Scientist: Which surface of the target does this nanobody cover?

Colleague: It lies over two helical stretches and neighbouring loops of a Transposase IS110-like N-terminal domain-containing protein from Cyanophyceae. Every structure here, and every gain, loss or lack of change, is a computed estimate rather than a measurement.

Scientist: The target sequence is: MTKQWIGIDVSKKRLDIYIRPTGEAFSCDNTPAEIAQLVERLKTKNPTLVVLEATGKLHIEAATAIANAGIAIAVINPRQIRDFARAAGKLAKTDAIDAQILAHFAEVMQPSVRPLPSEQTQKLNDLVTRGSNAIL

The starting nanobody is: QLQLVESGGGLVQAGGSMRLSCAASGTIIGILVGWHRQAPGKQRELVAKIFVDVTKIDDSVKGRFTISRDNTKNTVYLQMNSLKVEDTAVYYCAADRLRYGSETYWGQGTQVTVSS

Modelled complex:
């Protein structure tokens, strides 16, 4: 079985998904209903790791739904993704972070996955880590 | 070509600690650096890797080993705590520039021997 590494690029209205090594790509709306459908689709892929970057609060619903489904997911600091993109030779565009770069990061770095904290722990962590979107 | 020199290996008693160093001949900024090990009769395996401030520690040593770097010395460290006899191996430093794809530069290795 070939391992599958998934990057999800999160924006206000849209989620863009890229799967390595197959090159499969698709999009859905960043809404609860579309996220639920995304989770079911991701389950059929049996992914090794999903990576997305922290985007303020825009990523939280998708990341939480994916983690609750038992799918390994890491939320990465945008600075770290940008540093990776530069090192990997992605020099052409200033807006170069996309799902393909995130999937590549997942494959190369295989960042550590941490279990989602309980609801009580999540509320405490939010109070302590306000201003940071990294969950590592 | 980037050159890597490992140091810090030697003999240590089980339960002890040891720090390995990997000194690079040039900047390690923007370079993926990892520690691998090869025990007698076994295949080489990843122990830990680091890129900037992102780290991955193999599950077999998680909680006992940590990896860090000093950019001013172009050096990556593997801190090994609570050492076990099964940690006995030759430890290799490896570097990947990412810009050139999967080309990997290897050091010559340093022996770590954990005695009971």

How are the variants compared?

Colleague: Each trial makes a replacement in the reference, meaning the best design so far, and is judged against it. Numbering runs sequentially along each chain, without an antibody scheme. The starting nanobody is the first reference, and its placement on the target is uncertain.

Scientist: What does L32Y do in the binder's CDR1?

Colleague: It is predicted to be harmful. Tyrosine puts a larger, aromatic side chain in place of leucine, but neither version has a reliable position on the target, so contacts cannot explain the loss. Leucine stays.

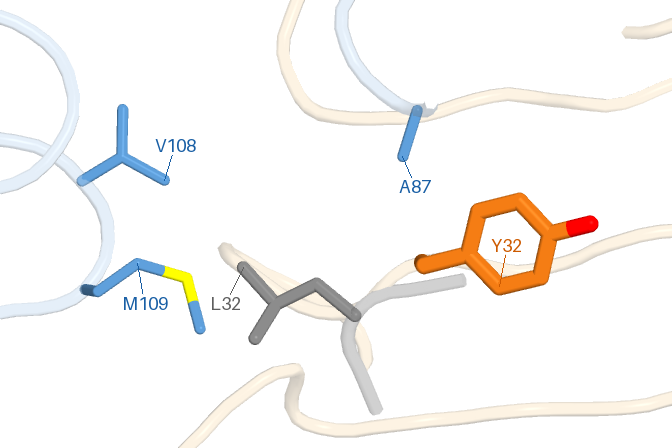
L32Y with target A87, V108 and M109, showing the old side chain in gray, the new one in orange and target residues in blue. Throughout, dashed lines are the polar contacts of just the one model drawn; the text goes by what most predictions agree on, which may be fewer bonds.

Scientist: And L98F, in CDR3?

Colleague: Predicted binding is reduced. Phenylalanine keeps the position hydrophobic while exchanging a branched side chain for a flat ring. The complex is uncertain both before and after, and the starting design remains the reference.

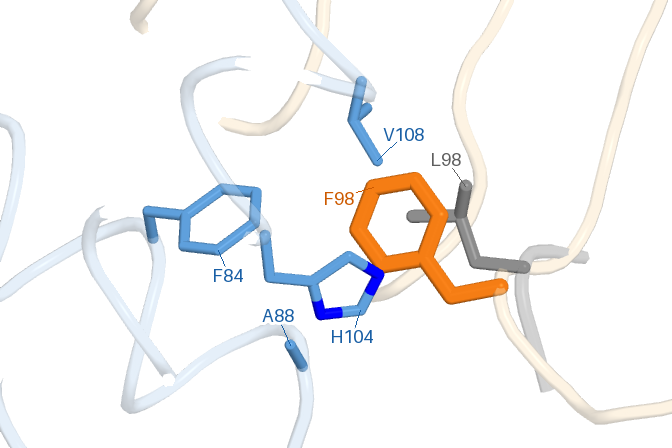
L98F with target F84, A88, H104 and V108, the old binder laid onto the new pose.

Scientist: What about a charge at that position, L98E?

Colleague: That also reduces predicted binding, and it is dropped. Glutamate is generally costly to bury without a polar partner, but with no dependable structure for either design, that is only a possible reason.

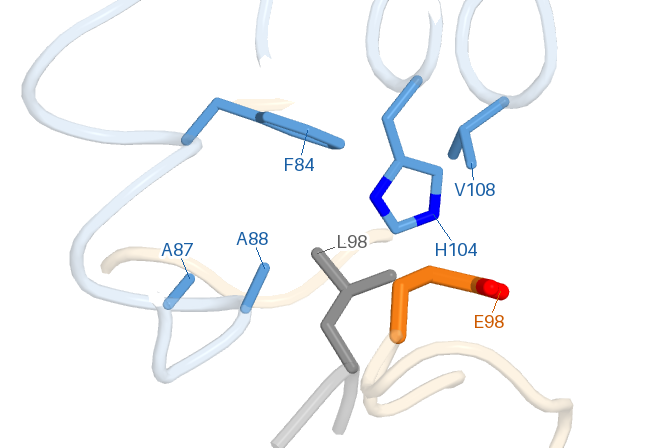
L98E beside target F84, A87, A88, H104 and V108.

Scientist: How does R97G fare, next door in CDR3?

Colleague: Predicted binding is greatly improved. The nanobody now takes up a credible position on the target, although G97 itself makes no lasting contact. The benefit therefore seems indirect: the long, charged arginine may obstruct the fit, or glycine may let the loop adopt a shape that presents its neighbours better. This variant becomes the reference.

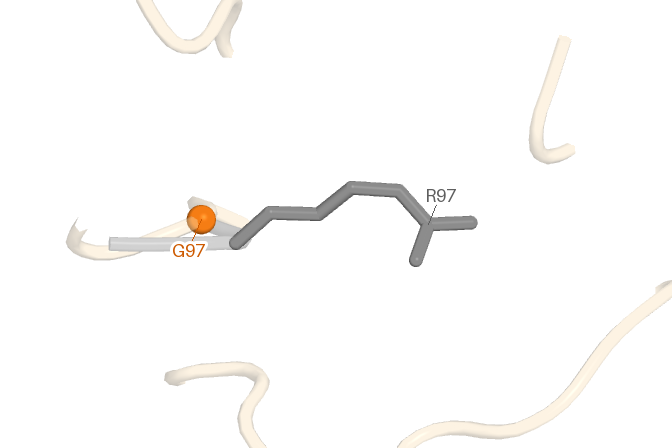
R97G in close-up, with no target residue near enough to be drawn.

Scientist: With G97 in place, what does a second glycine, L98G, do?

Colleague: It is predicted to be very harmful. In the reference, binder L98 rests against target F84, A87 and A88, a nonpolar patch on one helix. Glycine has no side chain to cover that patch, and the placement becomes uncertain again. Leucine appears to be a hydrophobic anchor, and it is kept.

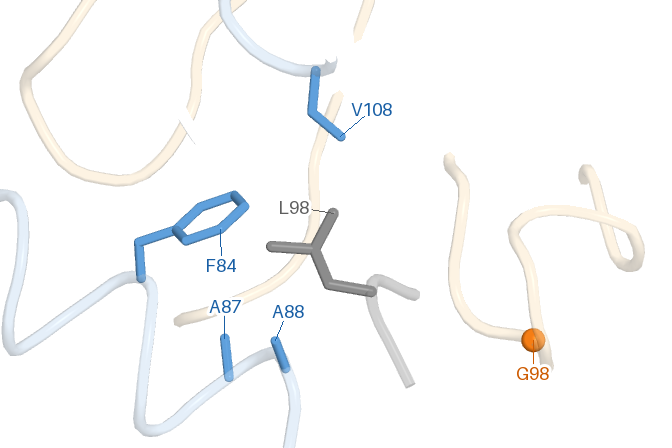
L98G laid onto the earlier design's pose, with target F84, A87, A88 and V108.

Scientist: Back in CDR1, what happens with L32P?

Colleague: Predicted binding is essentially unchanged. Leucine touches target M109, while proline reaches both V108 and M109, and binder D96 and L98 also meet target V108. However, binder D53 loses its packing against target Q80 and comes near target D83, another negative charge. The gains and costs plausibly cancel, and the reference keeps L32.

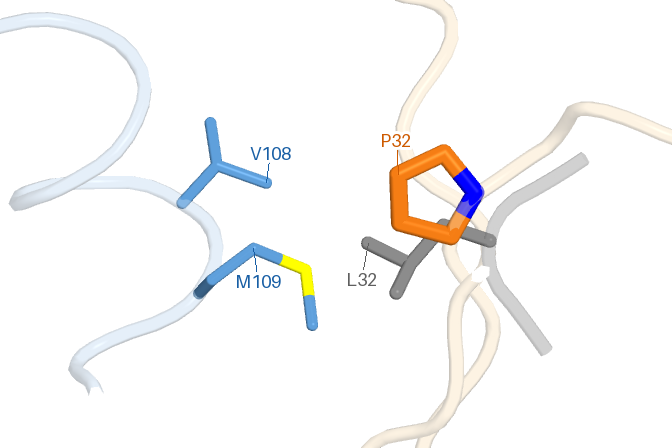
L32P next to target V108 and M109.

Scientist: D53E keeps the charge in CDR2. How does it do?

Colleague: Predicted binding is sharply reduced. Binder D53 forms a salt bridge with target R79, and both hydrogen-bonds to and lies against target Q80. With glutamate, no reliable complex emerges. One extra methylene may carry the carboxylate past the point where it can serve both partners, which suggests that reach matters as well as charge. Aspartate stays.

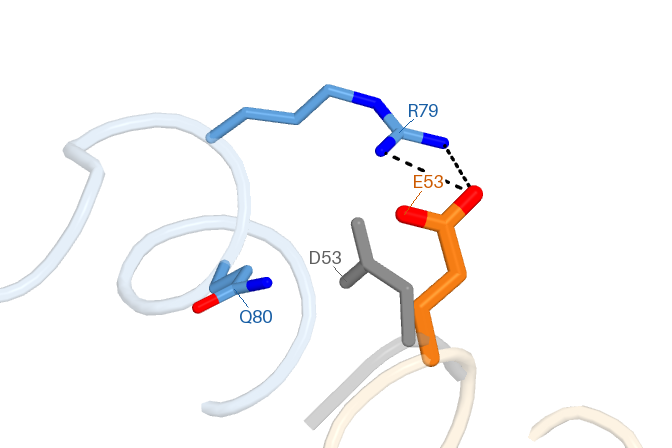
D53E with target R79 and Q80.

Scientist: What comes of Y100P in CDR3?

Colleague: This replacement is predicted to be helpful. The tyrosine has no consistent contact with the target, and proline only grazes target A88. So light a touch hardly explains the gain; proline may instead restrict the backbone and hold the loop in a useful shape. The reference now carries R97G+Y100P.

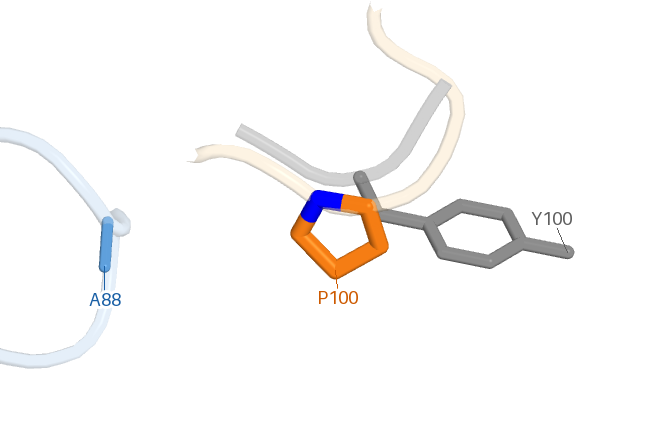
Y100P near target A88.

Scientist: And L98Y on that background?

Colleague: It is predicted to be strongly harmful. Leucine covers target F84, A87 and A88, whereas the tyrosine variant cannot be placed with confidence. A long, rigid ring tipped with a hydroxyl probably suits that nonpolar patch poorly in both shape and polarity. The reference is retained.

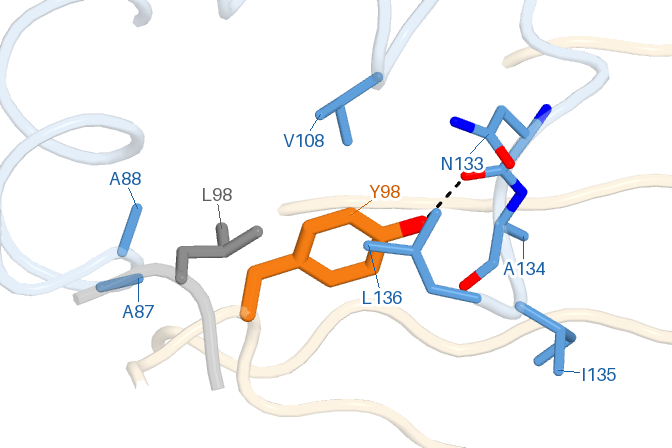
L98Y with target A87, A88, V108 and N133 through L136.

Scientist: What does the trial of L32V show?

Colleague: Predicted binding is improved. Valine keeps leucine's contact with target M109, and binder L98 gains one with target V108. The shorter side chain may let CDR3 settle closer. Proline at position 32 allows that extra contact too, but valine does so without disturbing binder D53. L32V joins R97G+Y100P in the reference.

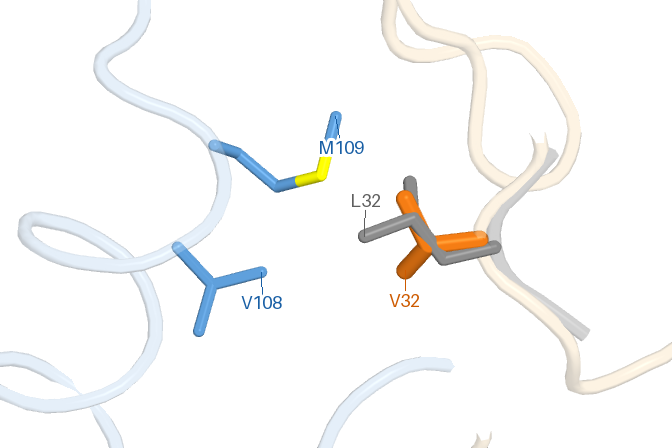
L32V alongside target V108 and M109.

Scientist: How about adding a side chain in CDR1 with G30N?

Colleague: It is predicted to be harmless, with no real gain. Glycine just brushes target A87, and asparagine sits more fully against it. A polar amide probably earns little from touching an alanine methyl group, so more contact need not mean a better design. G30 stays.

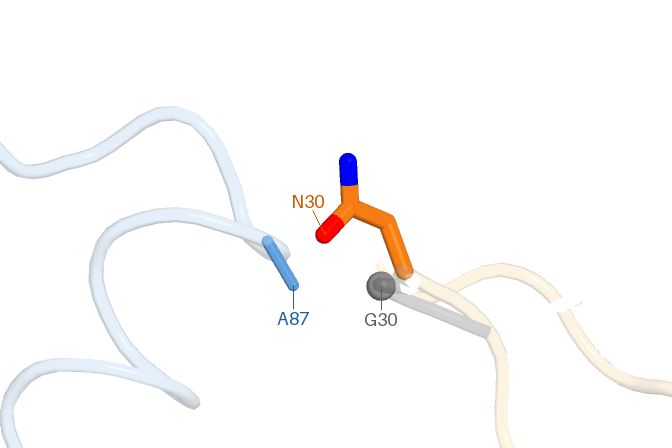
G30N beside target A87.

Scientist: What is the effect of F51R in CDR2?

Colleague: Predicted binding is greatly reduced. Binder F51 spans both helical stretches, touching target D83, F84 and A87 on one and M109 on the other. The arginine variant has no trustworthy placement. Although arginine could in principle pair with target D83, the rest of this site is nonpolar and probably penalizes a buried charge. Phenylalanine is kept.

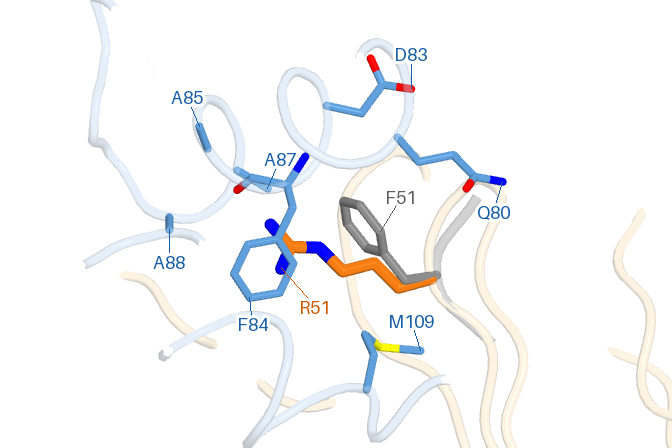
F51R laid onto the earlier design's pose, with target residues including D83, F84, A87 and M109.

Scientist: And exchanging a charge for a ring in CDR3, with R99W?

Colleague: That is predicted to be harmful. Arginine lies against target A88, while tryptophan loses that contact and only skims target A87. Arginine's flexible chain can pack as well as carry charge, and a bulky ring may be unable to follow the same path. The replacement is not taken forward.

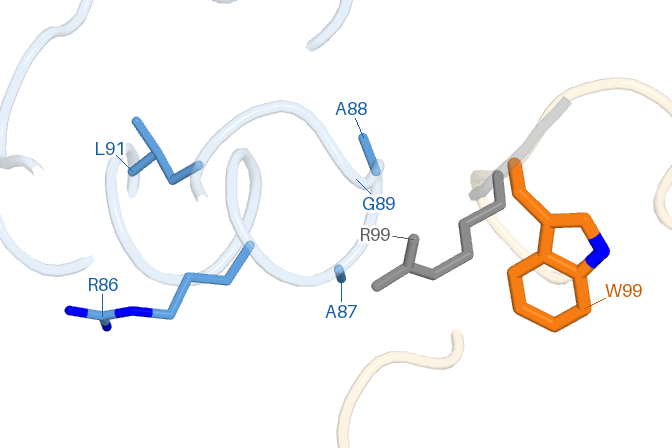
R99W with target R86, A87, A88, G89 and L91.

Scientist: What about a smaller ring there, R99Y?

Colleague: Predicted binding is reduced here too. The contact with target A88 disappears, and tyrosine finds no stable partner in its place. Both aromatic results fit the idea that this position benefits from flexibility, though a role for the positive charge cannot be excluded. R99 remains.

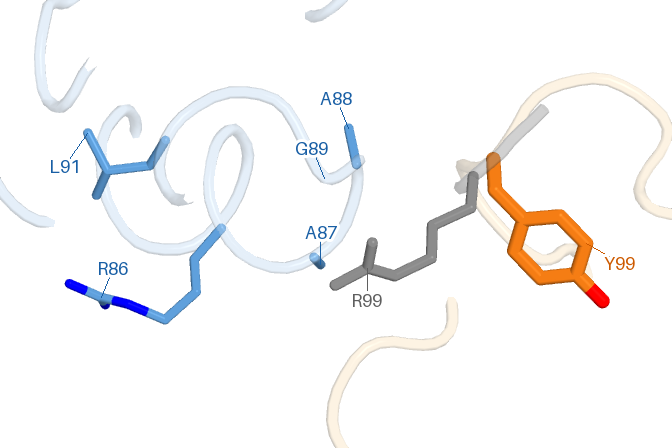
R99Y near target R86, A87, A88, G89 and L91.

Scientist: How does K49I turn out in CDR2?

Colleague: It is predicted to be very harmful. Binder K49 donates a hydrogen bond to the backbone of target V108 and leans on target M109. Isoleucine is hydrophobic, but its shorter, branched side chain cannot make that bond, and the modelled complex becomes unreliable. The reference keeps lysine.

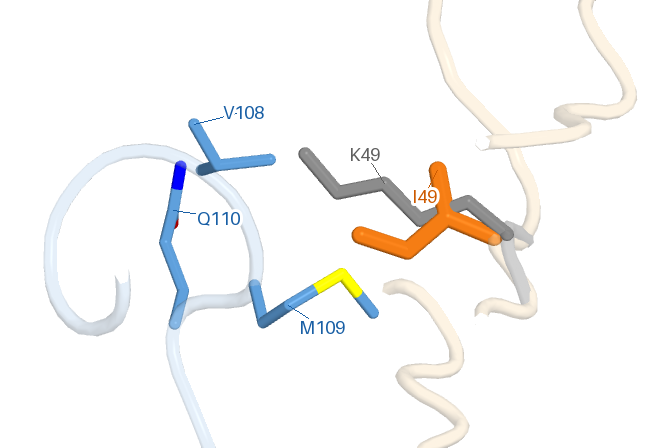
K49I laid onto the earlier design's pose, with target V108, M109 and Q110.

Scientist: And a polar replacement, K49N?

Colleague: Predicted binding is again much reduced. Asparagine preserves the hydrogen bond to the backbone of target V108 but loses the packing against target M109. The bond alone is apparently insufficient. Lysine, which stays, probably suits the site by combining a long hydrocarbon stem with a charged donor at its tip.

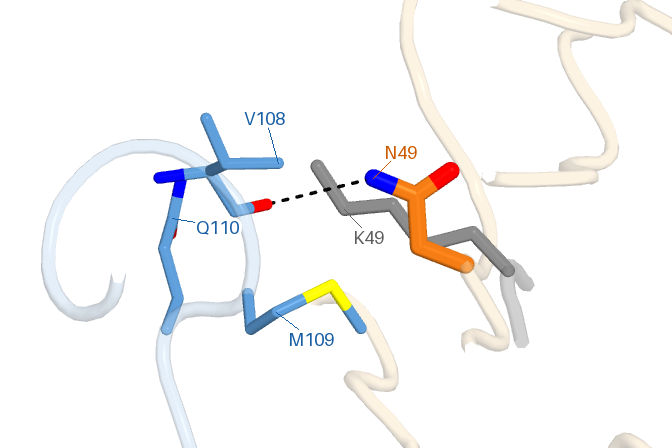
K49N beside target V108, M109 and Q110.

Scientist: F51V keeps that CDR2 position hydrophobic. What follows?

Colleague: A large reduction in predicted binding. Valine retains target M109 but no longer reaches D83, F84 or A87, and the nanobody shifts. Binder K56 gains hydrogen bonds to target S112 and the backbone of target Q110. Meanwhile, binder V32 leaves target M109, and binder D53 loses its salt bridge to target R79 and its hydrogen bond to target Q80. The ring seems to keep the surrounding interface aligned, and F51 is retained.

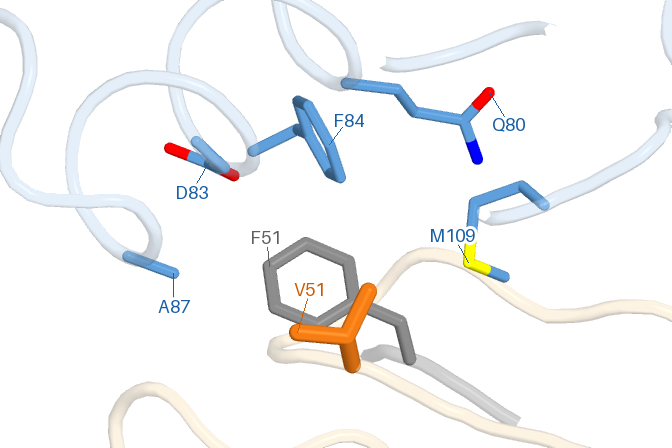
F51V with target Q80, D83, F84, A87 and M109.

Scientist: What does L98F do in the present reference?

Colleague: It is predicted to be harmful, as it is in the starting design. Phenylalanine meets the same target residues as leucine: F84, A87, A88 and V108. Binder R99 gains a hydrogen bond to the backbone of target A87, while binder K56 loses contact with target Q110. The ring may fit less comfortably, though the contacts alone do not settle the cause. Leucine stays.

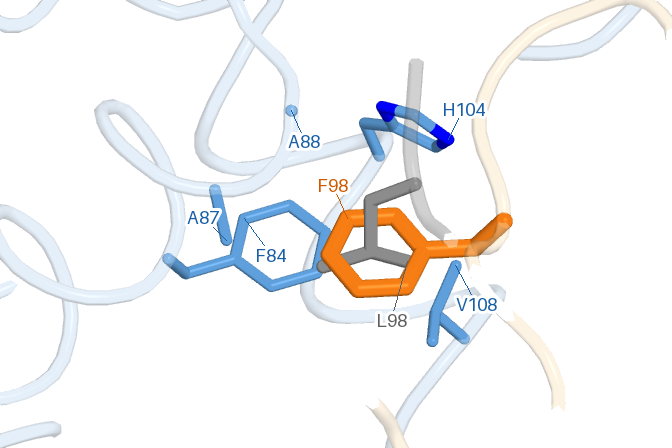
L98F among target F84, A87, A88, H104 and V108.

Scientist: Which design ranks highest overall?

Colleague: The one carrying L32V+R97G+Y100P. Its predicted binding is greatly improved over the start, and its interface is modelled with moderate confidence.

Its sequence is: QLQLVESGGGLVQAGGSMRLSCAASGTIIGIVVGWHRQAPGKQRELVAKIFVDVTKIDDSVKGRFTISRDNTKNTVYLQMNSLKVEDTAVYYCAADGLRPGSETYWGQGTQVTVSS

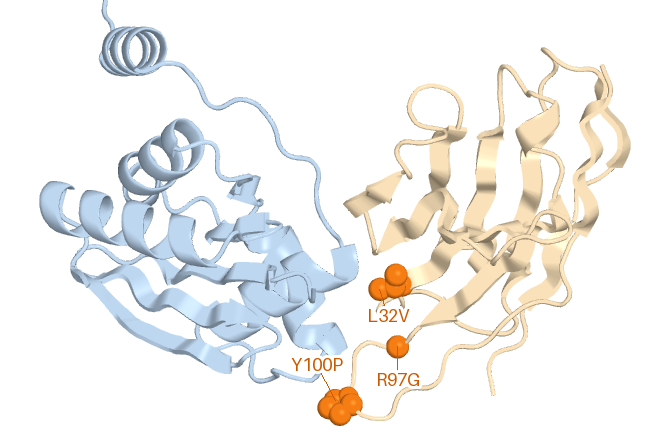
The whole final complex, with the target in pale blue, the binder in pale orange and the changes L32V+R97G+Y100P as orange spheres.

Scientist: So what does this target want from a binder?

Colleague: The predictions favor well-fitted hydrophobic side chains over target F84, A87, A88, V108 and M109. On the binder, that means phenylalanine at 51 to span the helices, leucine at 98, and a compact valine at 32. Around them, they favor polar groups with a particular reach: aspartate at 53 for target R79 and Q80, and lysine at 49 for the backbone of target V108 and packing against M109. Binder R99 adds contact with target A88. Binder V54 meets target Q80, F105 and M109, and binder K56 meets target Q110, but no trial tests either position.

In CDR3, the predictions also favor glycine at 97 and proline at 100, probably for loop shape, since they make little or no contact. They argue against arginine at 97, tyrosine at 32, and tryptophan or tyrosine at 99. Above all, they disfavor shrinking or charging 51, lengthening 53, shortening 49, or trading the leucine at 98 for glycine, an acid or an aromatic ring.